Client: My target is HisF, a subunit of imidazole glycerol phosphate synthase: MTTKRIIACLDVKDGNVVKGVNFLNLQLKGDPVSLASLYEEEGADEIVFLDITATIEARKALYNVIKDTASVLSIPLTVGGGIRTPDDVSMALRSGADKVSINTAAVESSQIVKKSAEEFGSQAVVVAIDVKKVSGNWIVFTKSGTYNTRLDAIKWAKKVEELGAGEILLTSIDRDGTRLGYDLELTRKIVDSVNIPVIASGGAGKMEHFYEVFSLAKADAALAAGIFHDGIIKIKDLKSYLSQKGIEVRM

My starting nanobody, numbered sequentially like the target, is: DVQLVESGGGLVNPGGSLRLSCAASGRTIRNYLTGWFRQAPGKEREFVVAILPKGGTFDAVSLEGRFTISRDNAKNTVYLQINSLRPEDTAVYYCASTRRISLYTIGKPEGYDYWGQGTLVTVSS

Consultant: All structures and binding effects here are computed predictions; none is a laboratory measurement.

Client: Would F58D hurt the binder's grip on the target?

Consultant: Yes, it is predicted to weaken binding. Phe58, in the binder's CDR2 loop, lies against the target's Leu28, Lys29, Gly30, Ser34, Leu35 and Leu38. With aspartate, no reliable pose emerges, probably because a small charged group suits those leucines poorly.

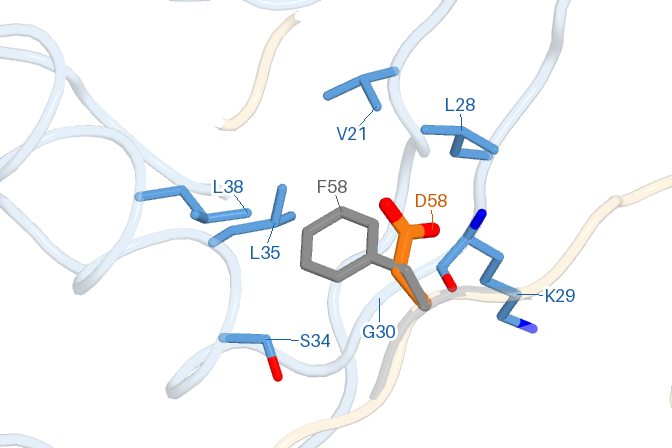
F58D near the target's Leu28, Leu35 and Leu38, with the old side chain gray, the new orange and target residues blue. Each close-up shows one of several predicted models, with close polar atoms joined by dashes; the text follows the consensus of the predictions, so the two can differ.

Client: Verdict on L103F?

Consultant: Neutral in the predictions, so the starting design remains the reference. Leu103, in CDR3, touches the target's Phe23, Leu38 and Tyr39. Phenylalanine meets Ser37 and Leu38 instead, and the binder shifts, forming new backbone hydrogen bonds while shedding other contacts. The gains and losses appear to cancel.

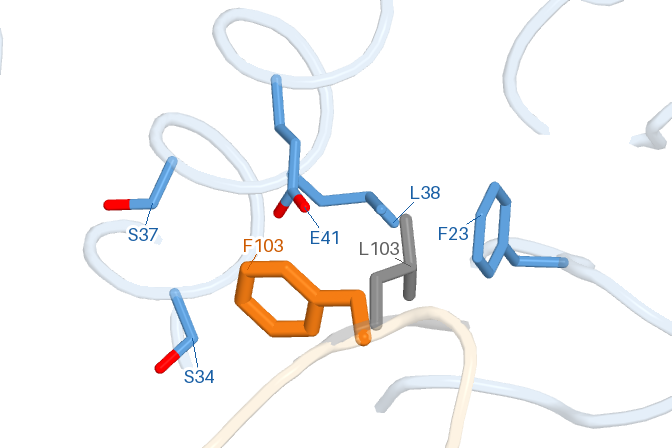
L103F beside the target's Phe23, Ser37 and Leu38.

Client: Would ordering Y104R give me a better binder than I have now?

Consultant: No, a worse one is expected. CDR3's Tyr104 rests against the target's Phe23, Glu42 and Lys234. Arginine might seem a partner for Glu42, but the variant finds no convincing placement. Losing the ring and bringing positive charge near Lys234 could both contribute.

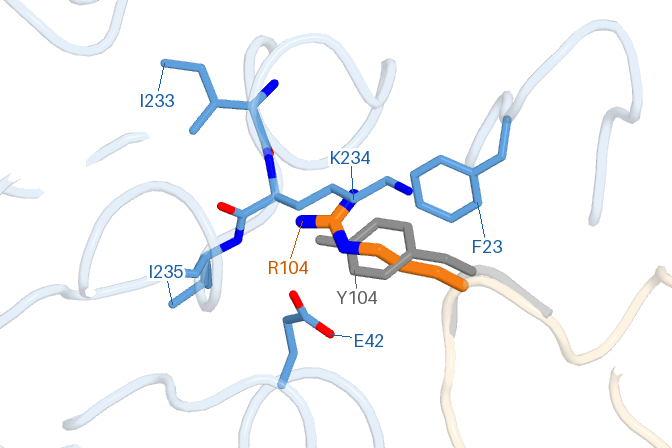
Y104R near the target's Phe23, Glu42 and Lys234.

Client: My colleague expects G56D to bind more poorly than the reference. Is that true?

Consultant: No, it is predicted to bind much more strongly and becomes the reference. CDR2's Gly56 only grazes the target's Asp31 and Ser34, whereas aspartate hydrogen-bonds to Ser34 and contacts Leu28. The binder also shifts: its Thr57 forms a backbone hydrogen bond with the target's Lys29, and its Phe58 reaches Leu26, though some earlier contacts go. The new hydrogen bonds plausibly anchor the loop.

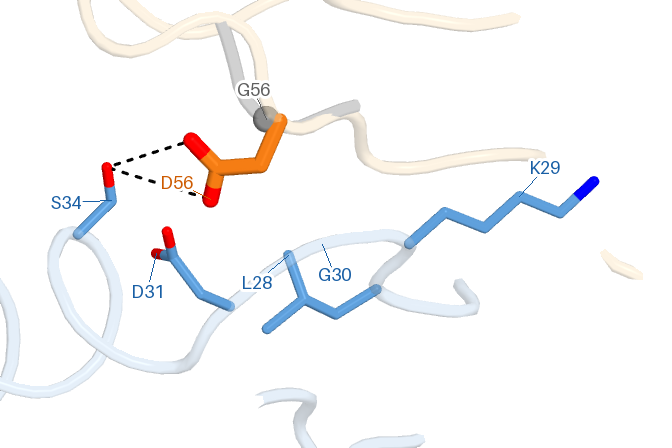
G56D beside the target's Leu28, Asp31 and Ser34.

Client: True or false: adding L52A would boost affinity.

Consultant: False; predicted affinity falls sharply, with no dependable pose. CDR2's Leu52 now only brushes the target's Ser34 and Leu38, so its contacts don't explain the drop. It may support the binder's own loops.

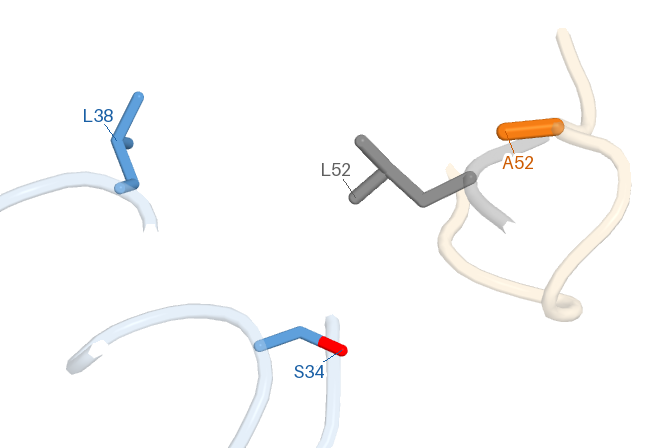
L52A near the target's Ser34 and Leu38.

Client: Would L103I loosen the binder's hold?

Consultant: Yes, modelled binding weakens. The reference's Leu103 nestles among the target's Phe23, Leu35, Leu38 and Tyr39. Isoleucine trades Tyr39 for Glu42, and the binder's Ile101 loses Leu38, despite new contacts elsewhere. Branching close to the backbone may fit this hydrophobic patch less well.

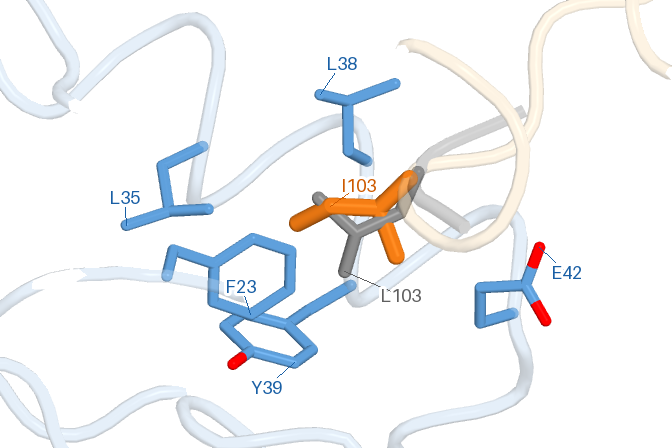
L103I among the target's Phe23, Leu35, Leu38, Tyr39 and Glu42.

Client: Your verdict on F58N?

Consultant: Strongly detrimental, by prediction. The reference's Phe58 covers the target's Leu26 and Leu28, and asparagine leaves the pose uncertain. Since asparagine is uncharged, the loss of a large nonpolar ring looks like the problem it shares with aspartate.

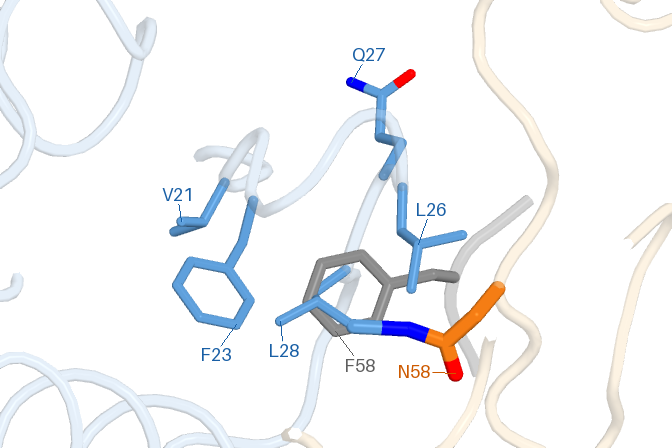
F58N near the target's Leu26 and Leu28.

Client: Would I get a better binder by ordering S102G?

Consultant: Yes, a better one is predicted, and it joins G56D in the reference. CDR3's Ser102 hydrogen-bonds to the target's Glu42, while glycine makes no lasting contact. Neighbouring Leu103 gains Glu42 and gives up Leu35. Those contacts don't readily explain the improvement; perhaps glycine lets the loop settle more comfortably.

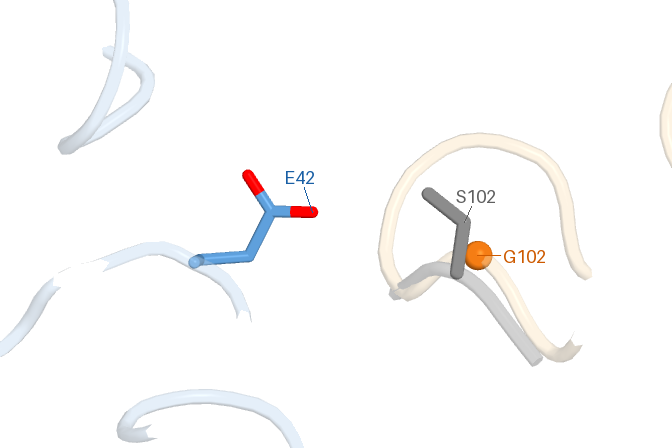
S102G near the target's Glu42.

Client: My colleague thinks Y104R would bind more poorly than this reference. Your opinion?

Consultant: The predictions agree, by a wide margin. The binder's Tyr104 now touches the target's Leu24 and Gly231 as well as Phe23, Glu42 and Lys234. Arginine again gives no trustworthy pose, suggesting that its flexible, charged chain cannot replace the ring's broad surface.

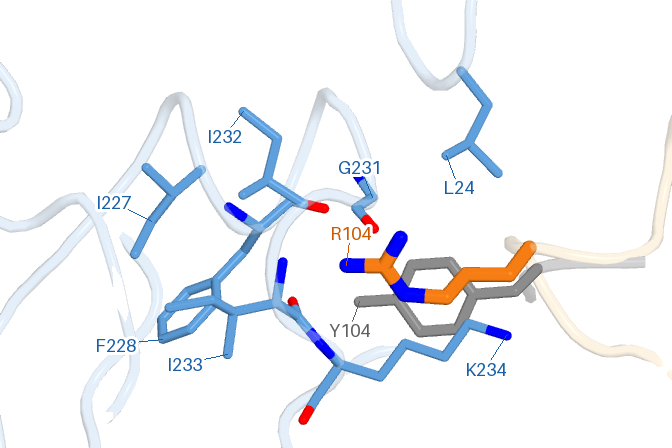
Y104R near the target's Leu24, Gly231 and Lys234.

Client: True or false: F58P would raise affinity.

Consultant: False; computed affinity drops steeply. The binder's Phe58 now spans the target's Phe23, Leu26 and Leu28, but with proline no clear binding arrangement appears. Although nonpolar, proline probably lacks the reach, and it may distort a stretch of backbone that pairs with the target.

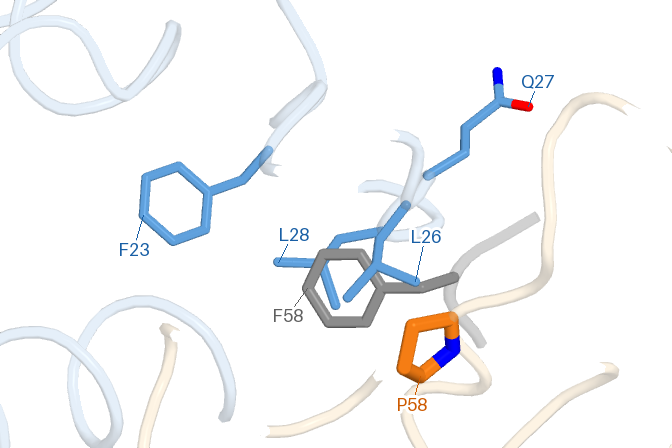
F58P near the target's Phe23, Leu26 and Leu28.

Client: Would D59Y hurt the binder's grip?

Consultant: Yes, weaker binding is predicted. CDR2's Asp59 makes a backbone hydrogen bond with the target's Gln27 and a salt bridge with Lys29. Tyrosine keeps the backbone bond and touches both residues, but the salt bridge goes. The binder's Lys108 also ends up near the target's Lys234. Both electrostatic changes may outweigh the added packing.

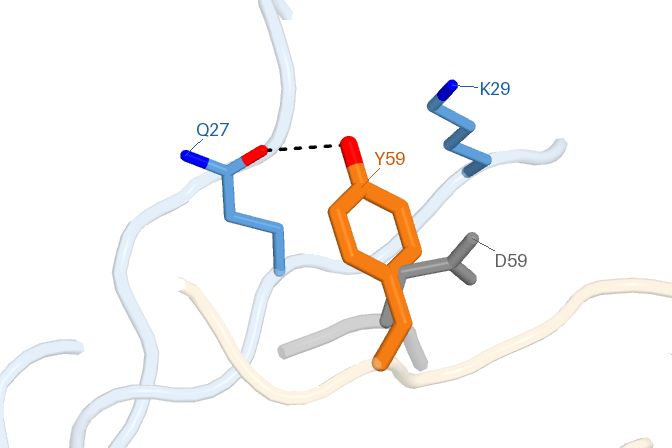
D59Y beside the target's Gln27 and Lys29.

Client: And the verdict on L103S?

Consultant: Heavily detrimental, as modelled. The binder's Leu103 sits against the target's Phe23, Leu38, Tyr39 and Glu42, whereas the serine variant has no credible pose. A small polar side chain presumably leaves this largely hydrophobic patch unfilled.

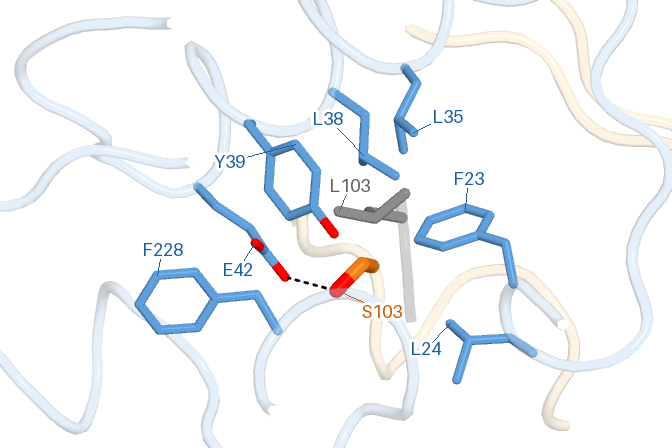
L103S near the target's Phe23, Leu38, Tyr39 and Glu42.

Client: Would ordering K54R get me a better binder?

Consultant: Yes, the prediction is a better binder, so this round's substitution enters the reference too. CDR2's Lys54 contacts the target's Val33. Arginine keeps that contact and adds salt bridges to Asp31 and Asp68. The charge is unchanged, so the gain likely comes from its longer reach and broad guanidinium group.

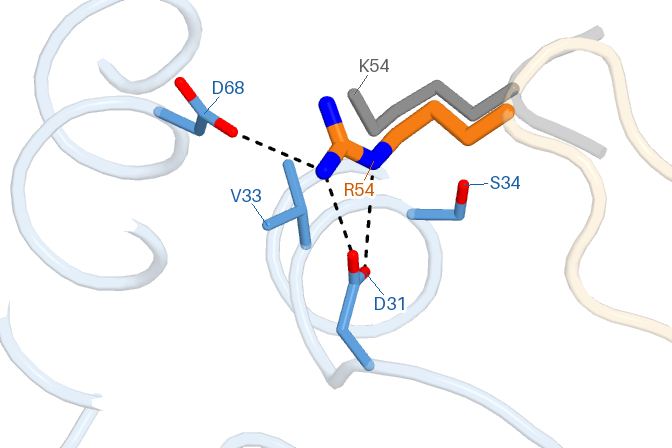
K54R beside the target's Asp31, Val33 and Asp68.

Client: Is my colleague justified in expecting L103M to bind more poorly than the reference?

Consultant: No, predicted binding is comparable, and leucine stays. Methionine meets the same target residues, Phe23, Leu38, Tyr39 and Glu42, although the binder's Val61 and Ile101 lose their packing against Asn25 and Leu38, respectively. Its flexible nonpolar chain seems to fill the space about as well.

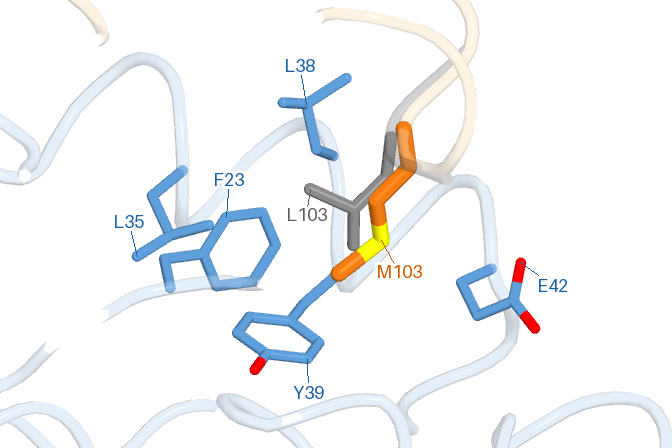
L103M among the target's Phe23, Leu38, Tyr39 and Glu42.

Client: Which design comes out best overall?

Consultant: K54R+G56D+S102G, which has a confidently modelled interface and is predicted to bind far better than the starting design: DVQLVESGGGLVNPGGSLRLSCAASGRTIRNYLTGWFRQAPGKEREFVVAILPRGDTFDAVSLEGRFTISRDNAKNTVYLQINSLRPEDTAVYYCASTRRIGLYTIGKPEGYDYWGQGTLVTVSS

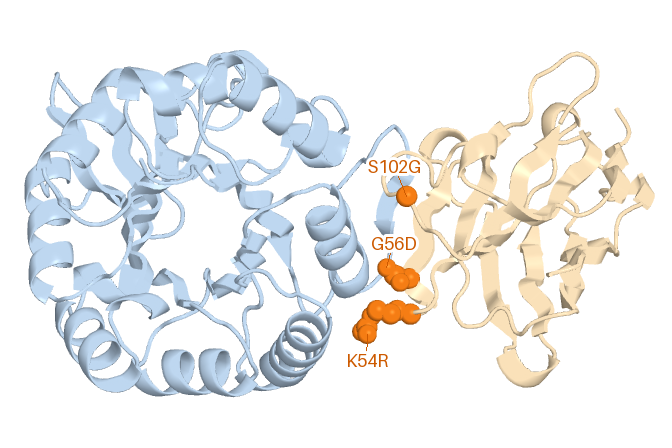
The final complex, with the target pale blue, the binder pale orange and the side chains that differ from the start as orange spheres.

Client: So what does this target want from a binder?

Consultant: The predictions favor hydrophobic anchors flanked by well-placed polar contacts. The binder's Phe58 covers the target's Phe23, Leu26 and Leu28, and its Tyr104 lies between Phe23 and Lys234. Position 103 suits leucine or methionine against Leu38 and Tyr39, with phenylalanine tolerated in a shifted pose.

Around these, the binder's Arg54 pairs with the target's Asp31 and Asp68, Asp56 with Ser34, and Asp59 with Lys29. The backbones of binder residues 57, 59 and 61 hydrogen-bond to the target's Lys29, Gln27 and Asn25, respectively. Glycine is preferred to serine at binder position 102.

The predictions argue against small polar residues or proline at 58, serine or isoleucine at 103, arginine at 104, giving up the charge at 59, and trimming Leu52, however little it touches the target.